This site poses a problem of mixed chemistry: its helices and loops set hydrophobic side chains among asparagines and charged residues. A binder has to cover the greasy parts while giving partners to the polar groups it takes out of water. The target is the co-chaperone DjlA N-terminal domain-containing protein from Bacteroidales, and the starting design is a helical minibinder of 68 residues.

Target sequence: MAERSKIDMALSMQFTDTQKGAIVSLIIEMANVDNEVSLHELRESNLINAELAITDEIFTMGRALDVGFAVEIMRHMSDKQKLYVAQLLTRMIDADSKVDDNEISFLNWVCRQTGADILLEREP

Starting binder: SKLEELEEKVAELLEEAQNGGDIEEVEEKLEELFKEYKEETGDDAPLLEALVEHFLWRIAYAKRRAAR

Predicted starting complex, target first:
Amino acid sequence: MAERSKIDMALSMQFTDTQKGAIVSLIIEMANVDNEVSLHELRESNLINAELAITDEIFTMGRALDVGFAVEIMRHMSDKQKLYVAQLLTRMIDADSKVDDNEISFLNWVCRQTGADILLEREP
Amino acid sequence: SKLEELEEKVAELLEEAQNGGDIEEVEEKLEELFKEYKEETGDDAPLLEALVEHFLWRIAYAKRRAAR
């Protein structure tokens, strides 16, 4: 019973609809940073949408959401949420065998704007 | 799985569009793929279709800017 409660806590890290829209905006922008989309990026984007239970309504909002506004929404997330979103963006970069400088730059920019970079560098 | 097969075929069509393929022909082939998938599985795959539609739009937009 107590172990099931910890699973419920992990699910409580789920995002609001507005926050999910922000994540969609960031993922789509990452996938299109160099105007090319690979099979791996397409698959990873689809997996992320399923993991977050993205609906058509949330996707429609997120694809239309300005990236700057998406970053502002992410800035107000909890520390655990920020680290999770940074992990999602990292998964997009690792989706193929070829590391793209533009994708790394976008990830670094997002993490810098939202404070996630400080969380990733925090001492034990 | 049927979804993994659909994803592969979709990615091939998006790559065709990226490499100079006719956007309208790619759109037609994509529609056919999603219809076949629905017929085989009963699933519309609406989020995958929306992703693909968005990515194709971005490809078409970039081509129009480059052709200028």
């Amino acid at each position: 019973m107590a172990e099931r409660s910890k699973i419920d806590m992990a699910l409580s890290m789920q995002f609001t609809d507005t926050q999910k829209g922000a994540i969609v905006s960031l993922i789509i922008e990452m996938a299109n940073v160099d105007n090319e989309v690979s099979l791996h990026e397409l698959r990873e984007s689809n997996l992320i949408n399923a993991e977050l239970a993205i609906t058509d309504e949330i996707f429609t909002m997120g694809r239309a959401l300005d990236v700057g506004f998406a970053v502002e929404i992410m800035r107000h997330m909890s520390d655990k949420q920020k680290l999770y979103v940074a992990q999602l963006l990292t998964r997009m970069i690792d989706a193929d065998s070829k590391v793209d400088d533009n994708e790394i730059s976008f990830l670094n920019w997002v993490c810098r704007q939202t404070g996630a970079d400080i969380l990733l560098e925090r001492e034990p | 799985s049927k979804l993994e097969e659909l994803e592969e075929k979709v990615a091939e069509l998006l790559e065709e569009a990226q490499n100079g393929g006719d956007i309208e022909e790619v759109e037609e082939k994509l529609e056919e793929l999603f219809k076949e998938y629905k017929e085989e599985t009963g699933d519309d795959a609406p989020l995958l279709e929306a992703l693909v539609e968005h990515f194709l739009w971005r490809i078409a937009y970039a081509k129009r800017r480059a052709a200028r």

Every structure here is a prediction, and every change in binding is a computer model's judgment of that structure, not a measurement. Each candidate is made from the baseline, the best design so far, and compared with it.

## Candidate 1

The starting binder cannot be placed reliably on the target, so its Glu7 in helix 1 and Leu51 in helix 3 have no assignable contacts. What does p.Glu7Lys + p.Leu51Tyr do?

Result: Computed binding goes down, and the start remains the baseline. The placement is still uncertain, so contacts cannot explain the loss.

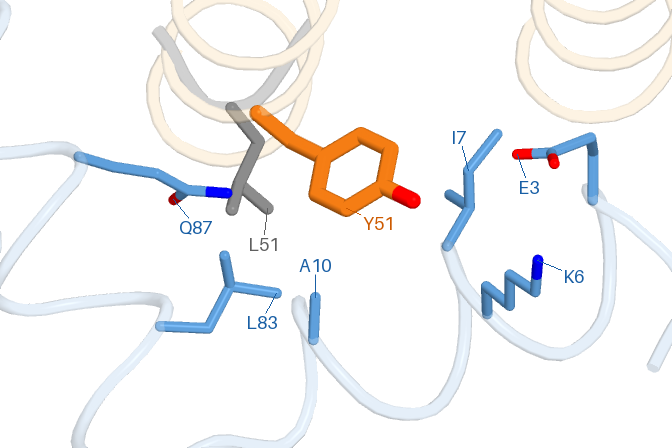
The p.Leu51Tyr edit, with the old binder laid onto the new pose, shows the old side chain in gray, the new in orange, and target residues including Ile7, Leu83 and Gln87 in blue. The close-ups each come from a single predicted structure, whose polar contacts are dashed; only those that persist from model to model count as bonds in the text.

## Candidate 2

Binder Leu48 and Leu51, both in helix 3, likewise have no dependable partners. How does p.Leu48Met + p.Leu51Ile fare?

Result: This is a far better predicted binder and becomes the baseline. It has a definite placement, with Met48 against target Leu42 and Asn46. Ile51 lies among target Ile28, Ala31 and Val37, and its backbone hydrogen-bonds to Asn32. Both edits keep hydrophobic character, which suggests that shape makes the difference, though neither can be credited alone.

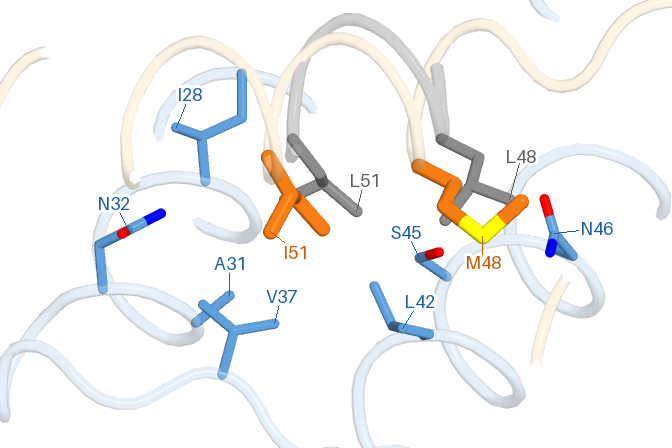
With the old binder laid onto the new pose, p.Leu48Met + p.Leu51Ile appears beside target Ile28, Asn32, Val37 and Leu42.

## Candidate 3

Ala45, in a binder loop, just grazes target Asn46. What follows from p.Ala45Leu?

Result: The candidate is a poorer predicted binder. Leucine also only grazes Asn46, so it may add hydrophobic surface without burying it.

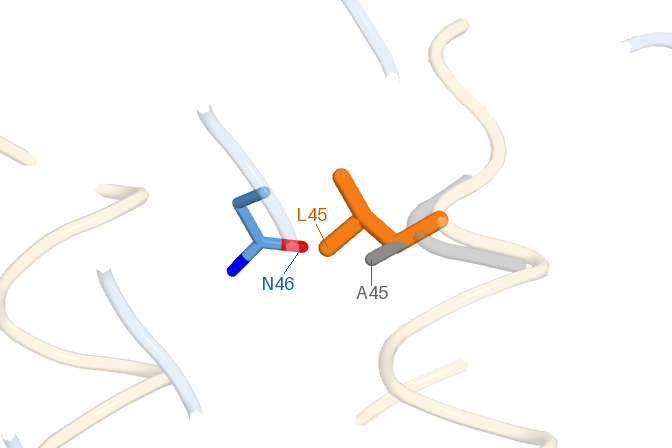
The p.Ala45Leu edit is shown beside target Asn46.

## Candidate 4

Binder Asp43 sits in a loop without lasting target contact, while His54 in helix 3 rests on target Ile28 and Asn32. What is the effect of p.Asp43Arg + p.His54Thr?

Result: Computed binding goes up, and both edits are kept. The new arginine finds no steady partner, and Thr54 touches the same two residues as histidine. Nearby, binder Arg58 trades a hydrogen bond to target Asn35 for a salt bridge with Glu29. The smaller threonine may allow that shift, but the edits are not tested separately.

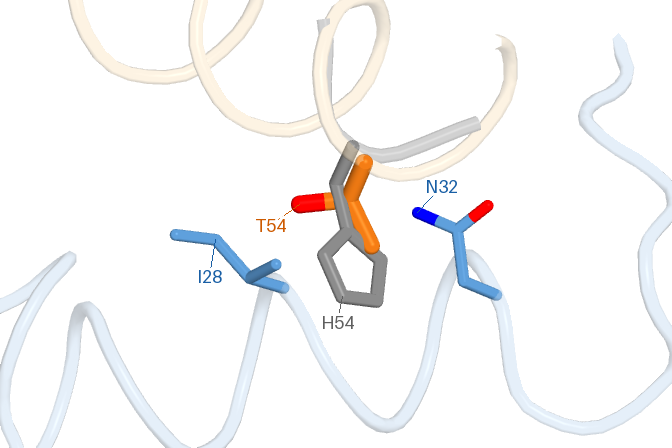
Target Ile28 and Asn32 are drawn with p.His54Thr.

## Candidate 5

Binder Ala11 in helix 1 touches target Leu39. In helix 3, Pro46 meets target Asn49 and Phe59, while Phe55 covers target Asn35, Glu36 and Val37 and makes a backbone hydrogen bond to Asn32. How does p.Ala11His + p.Pro46Tyr + p.Phe55Asn compare?

Result: The three edits give a better predicted binder and are carried forward. His11 reaches target Ser38 as well as Leu39. Tyr46 spreads across target Ile54, Thr55, Asp56 and Phe59, and the backbones of binder Tyr46 and Leu47 hydrogen-bond to target Asn49. Asn55 still touches target Val37 and hydrogen-bonds to Asn32 and the Asn35 backbone. Wider coverage and added polar pairing plausibly outweigh a lost contact between binder Leu14 and target Leu42, though each edit's share is unknown.

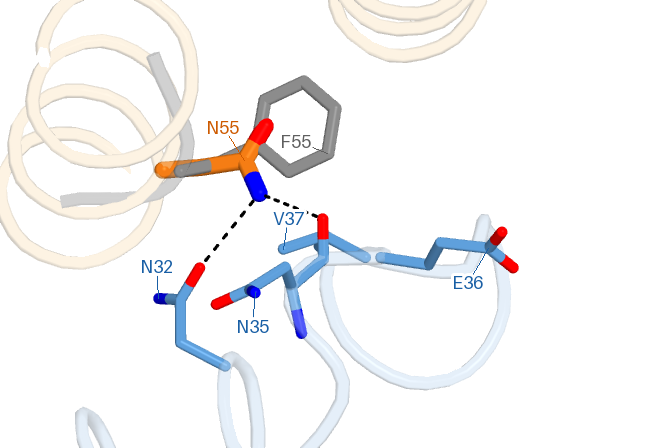
The p.Phe55Asn edit appears with target Asn32, Asn35, Glu36 and Val37.

## Candidate 6

In helix 3, binder Val52 brushes target Leu42, and Asn55 hydrogen-bonds to target Asn32 and Asn35 while touching Val37. What happens with p.Val52Asn + p.Asn55Val?

Result: Computed binding goes down sharply, and the binder no longer has a reliable placement. Valine's side chain cannot replace the amide's hydrogen bonds, a plausible cause, although a polar residue at 52 may also be costly.

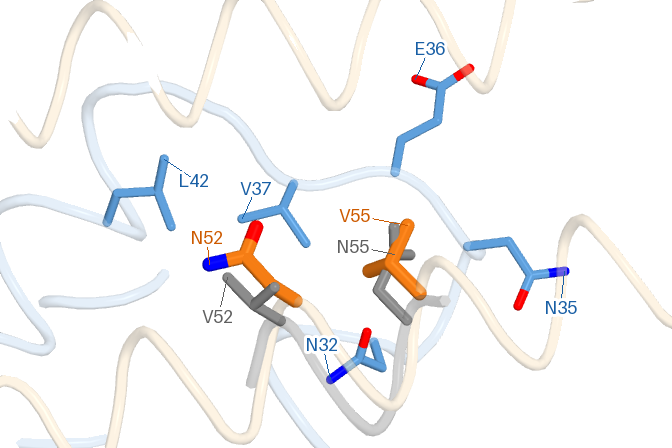
Target Asn32, Asn35, Val37 and Leu42 accompany p.Val52Asn + p.Asn55Val.

## Candidate 7

Thr41, in binder helix 2, makes no persistent contact with the target. What comes of removing a methyl group with p.Thr41Ser?

Result: The candidate is a far poorer predicted binder, and its placement becomes uncertain. Interface contacts do not explain this; an effect on the binder's own fold is one possibility.

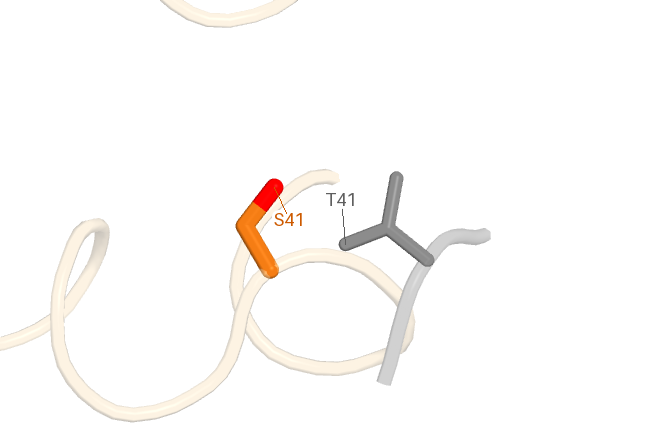
The p.Thr41Ser variant is laid onto the earlier pose, with no target residue near enough to draw.

## Candidate 8

Binder Glu7 lies against target Arg43, forms a salt bridge with it, and hydrogen-bonds to Asn46. How does p.Glu7Gln fare?

Result: Computed binding goes down. Gln7 still lies against Arg43, but both polar links are gone. Since glutamine is nearly the same size as glutamate, the negative charge probably matters here.

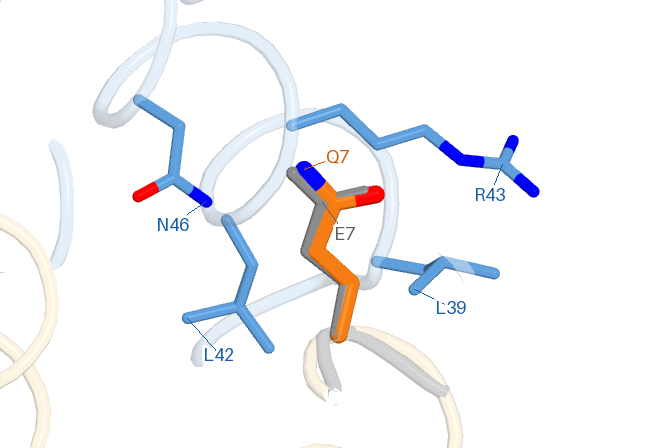
The p.Glu7Gln edit is drawn with target Leu39, Leu42, Arg43 and Asn46.

## Candidate 9

Binder Asn55 touches target Val37 and hydrogen-bonds to Asn32 and the Asn35 backbone. What does p.Asn55Asp do?

Result: It makes a poorer predicted binder. Asp55 keeps the Val37 contact but loses both hydrogen bonds. Elsewhere, binder Leu47 gains target Ile28, and binder Tyr46 leaves target Ile54. An amide can donate hydrogen bonds and a carboxylate cannot, so this position seems to need a donor.

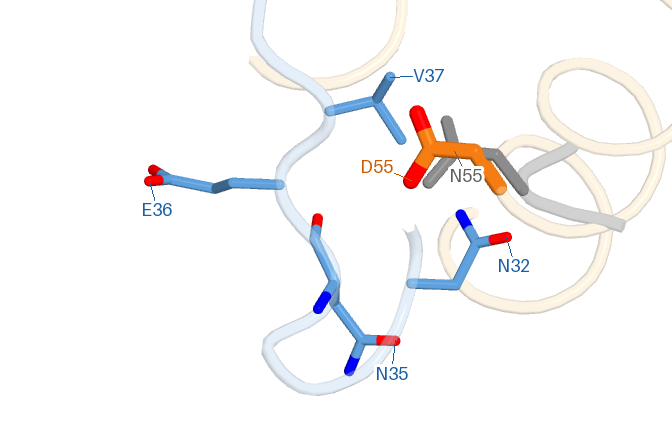
Target Asn32, Asn35, Glu36 and Val37 are shown with p.Asn55Asp.

## Candidate 10

Binder Tyr46 covers target Ile54, Thr55, Asp56 and Phe59, with a backbone hydrogen bond to Asn49. Further along helix 3, Glu53 forms a salt bridge with target Arg63. What is the effect of p.Tyr46Glu + p.Glu53Asp?

Result: Computed binding is essentially unchanged, and the baseline stays. Glu46 retains only the Phe59 contact and sits near the like charge of target Asp56, while Asp53 preserves the salt bridge. Binder Leu47 trades target Val24 for Phe59, and binder Ala50 trades Phe59 for Arg63. Either tyrosine's broad contact contributes little, or the other changes compensate.

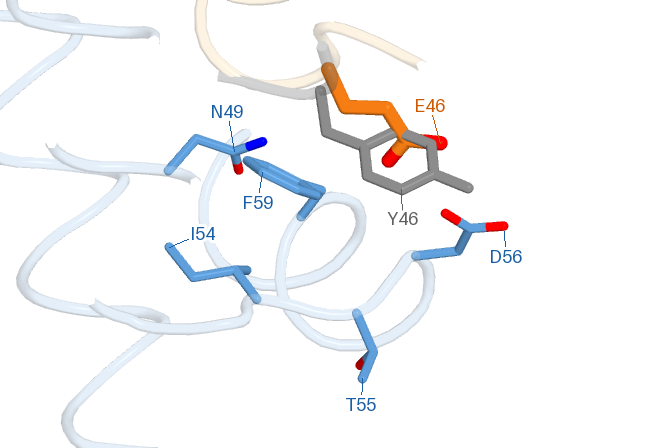
The p.Tyr46Glu edit appears beside target Asn49, Ile54, Asp56 and Phe59.

## Candidate 11

Binder Glu7 pairs with target Arg43 and Asn46. In helix 3, Leu47 nestles among target Val24, Ile27, Ser45, Ile48 and Asn49, and Ile51 among target Ile28, Ala31 and Val37. How does p.Glu7Ile + p.Leu47Met + p.Ile51Phe compare?

Result: It is a much poorer predicted binder, with no trustworthy placement. The edits remove a charge and reshape two closely surrounded side chains, and any of the three could be responsible.

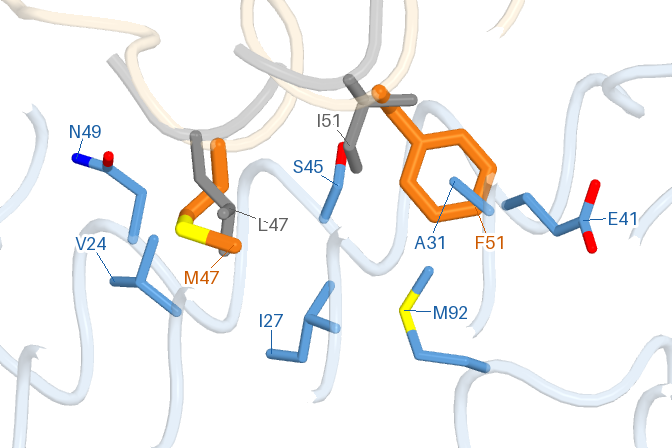
Target Val24, Ile27, Ala31 and Ser45 are among the residues drawn with p.Leu47Met + p.Ile51Phe.

## Candidate 12

While binder Glu7 holds target Arg43 and Asn46, Met48 rests on target Leu42 and Asn46, and its neighbor Glu49 skims target Phe59. What follows from p.Glu7Val + p.Met48Phe + p.Glu49Ile?

Result: Computed binding goes down steeply, and contacts can no longer be assigned. Valine cannot form a salt bridge, and a rigid ring may fit badly where flexible methionine sits, but the causes cannot be separated.

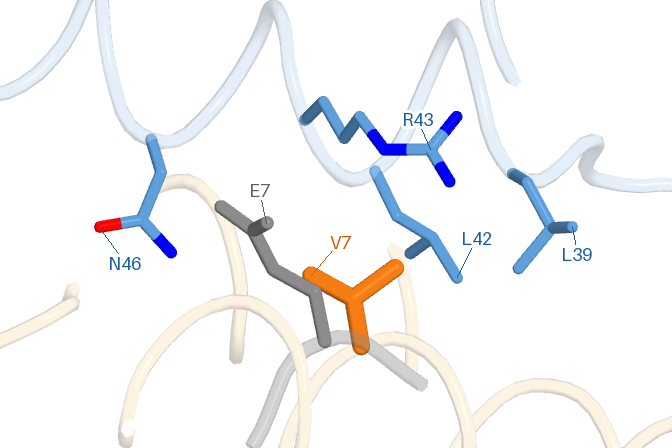
The p.Glu7Val edit is shown with target Leu39, Leu42, Arg43 and Asn46.

## Candidate 13

Along binder helix 1, Val10 touches target Leu42, His11 touches target Ser38 and Leu39, and Leu14 touches target Val37. What happens with p.Val10Ala + p.His11Gln + p.Leu14Phe?

Result: A far poorer predicted binder emerges. Ala10 hardly reaches Leu42. Gln11 keeps Ser38, loses Leu39 and hydrogen-bonds to the Val37 backbone, while Phe14 meets target Glu36 and Val37. Helix 3 changes too: Leu47 swaps target Ile27 for Ile28 and Val52 gains Leu42, but Ile51 loses Ile28 and its hydrogen bond to Asn32. Reshaping one helix may thus disturb how another sits.

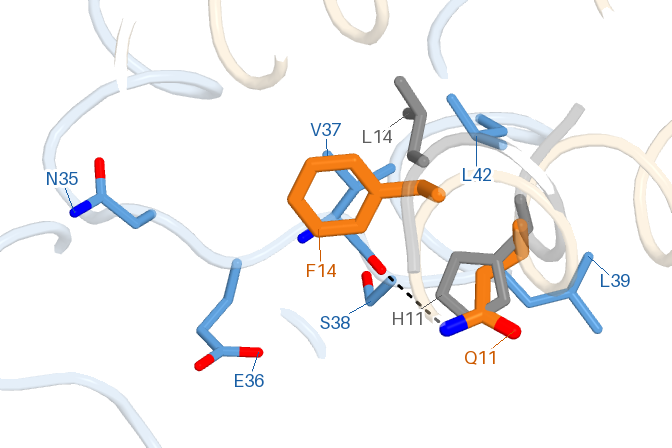
Target Glu36, Val37, Ser38 and Leu39 appear with p.His11Gln + p.Leu14Phe.

## Candidate 14

Early in binder helix 1, Leu3 touches target Asn46. Binder Glu7 and Glu8 both form salt bridges with target Arg43, and also contact Asn46 and Leu39, respectively. How does p.Leu3Asp + p.Glu7Asp + p.Glu8Met fare?

Result: Computed binding goes down. Asp3 and Met8 only brush Asn46 and Leu39, and Asp7 touches Arg43 without either polar link. Binder His11 and Leu14 gain target Leu42, and binder Tyr37 hydrogen-bonds to Asn46, apparently too little to offset the losses. Aspartate may be too short for position 7, though it is not tested alone.

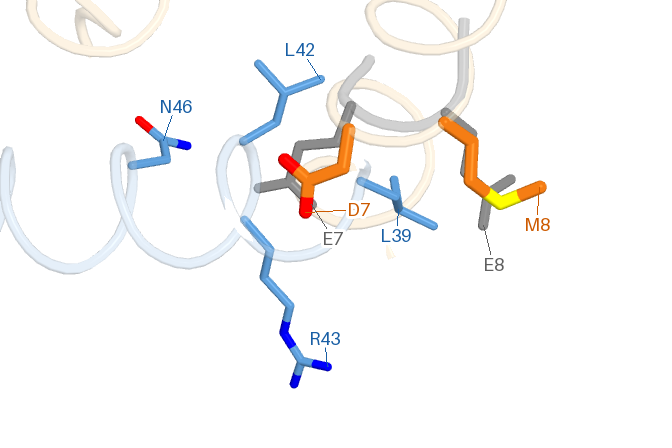
The pair p.Glu7Asp + p.Glu8Met is drawn beside target Leu39, Leu42, Arg43 and Asn46.

## Candidate 15

The baseline's Glu7 has its salt bridge to target Arg43 and its hydrogen bond to Asn46. What does p.Glu7Arg do?

Result: Computed binding goes down by a large margin. Arg7 keeps the hydrogen bond and touches target Leu42 and Arg43, but brings two positive charges together. Binder Glu8 and Val10 also lose target Leu39 and Leu42, respectively. Repulsion would explain why reversing the charge costs more than neutralizing it with glutamine.

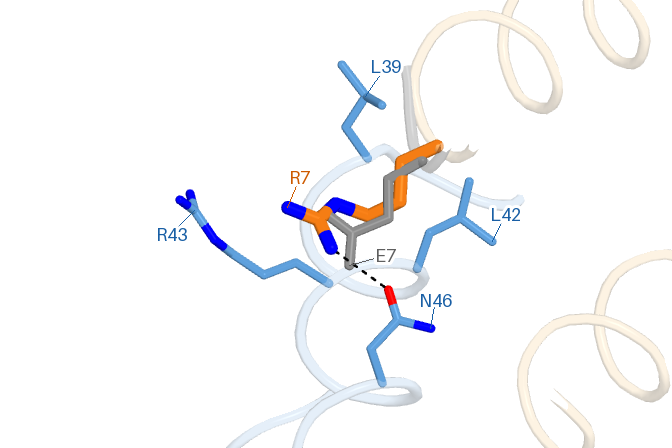
Target Leu39, Leu42, Arg43 and Asn46 accompany p.Glu7Arg.

## Candidate 16

Binder His11 lies against target Ser38 and Leu39. What is the effect of p.His11Phe?

Result: The candidate is about as good a predicted binder as the baseline, which keeps histidine. Phe11 touches the same two residues, suggesting that either ring can cover this surface.

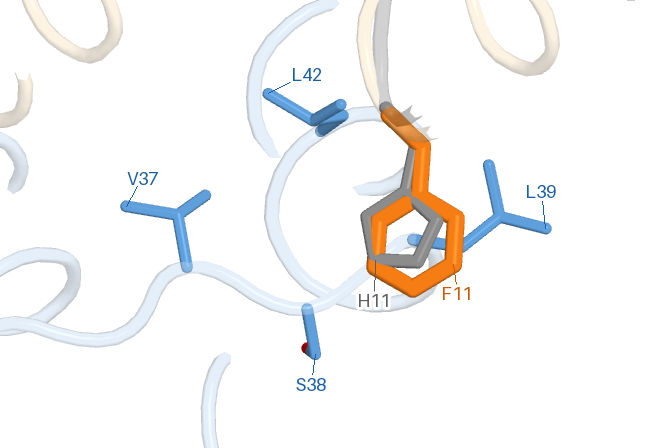
The p.His11Phe edit appears with target Val37, Ser38, Leu39 and Leu42.

## Candidate 17

Binder Ala50, in helix 3, sets its methyl group against target Ile28 and Phe59. How does p.Ala50Gly compare?

Result: Computed binding goes up, and the edit is kept. Gly50 only skims those residues. Binder His11 gains a hydrogen bond to the target Leu39 backbone, while binder Tyr46 loses its backbone bond to target Asn49. Glycine usually destabilizes helices, and the contacts offer no clear explanation; perhaps the extra room lets the binder settle differently.

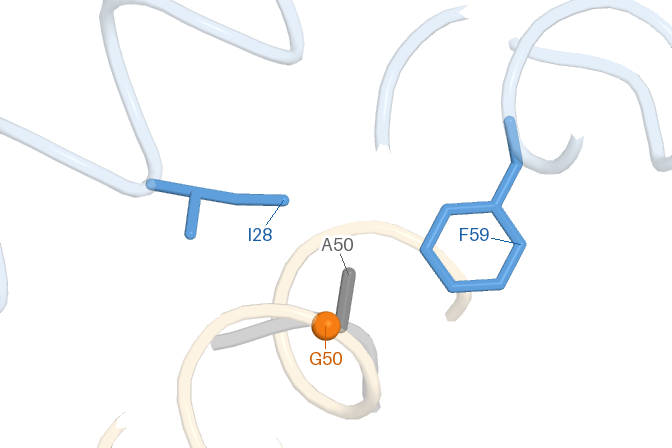
Target Ile28 and Phe59 are shown with p.Ala50Gly.

## What the predictions favor

Candidate 17 is the best design overall, a far better predicted binder than the start, with a confidently modelled interface. It carries p.Ala11His + p.Asp43Arg + p.Pro46Tyr + p.Leu48Met + p.Ala50Gly + p.Leu51Ile + p.His54Thr + p.Phe55Asn.

Final binder: SKLEELEEKVHELLEEAQNGGDIEEVEEKLEELFKEYKEETGRDAYLMEGIVETNLWRIAYAKRRAAR

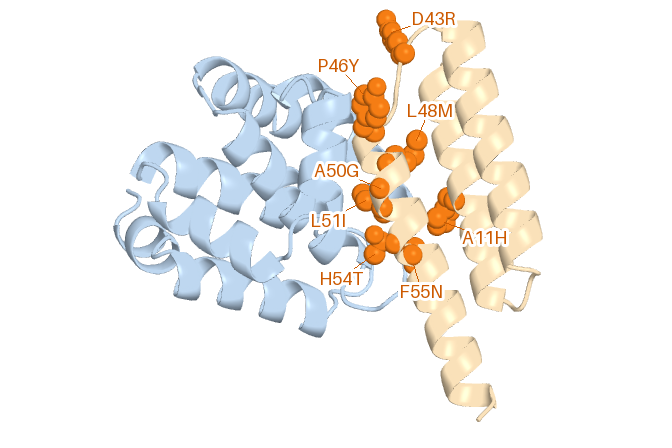
The whole final complex shows the target in pale blue and the binder in pale orange, with side chains that differ from the start as orange spheres.

The predictions favor a hydrophobic center on binder helix 3, where Leu47, Met48 and Ile51 cover target Val24, Ile27, Ile28, Val37 and Leu42. Around it, single edits support two polar choices: glutamate at binder position 7, facing target Arg43 and Asn46, and asparagine at 55, facing target Asn32 and the Asn35 backbone. Binder Glu8, Glu53 and Arg58 add modelled salt bridges to target Arg43, Arg63 and Glu29, respectively.

Glycine is favored over alanine at binder position 50, and threonine over serine at 41, despite its lack of steady target contact. Position 11 accepts histidine or phenylalanine, and 46 tolerates glutamate when 53 is aspartate. Combinations that put phenylalanine at 14, 48 or 51 fare badly, although the ring's role is not isolated. The clearest things to avoid at the predicted interface are a neutral or positive residue at 7 and a carboxylate in place of the amide at 55.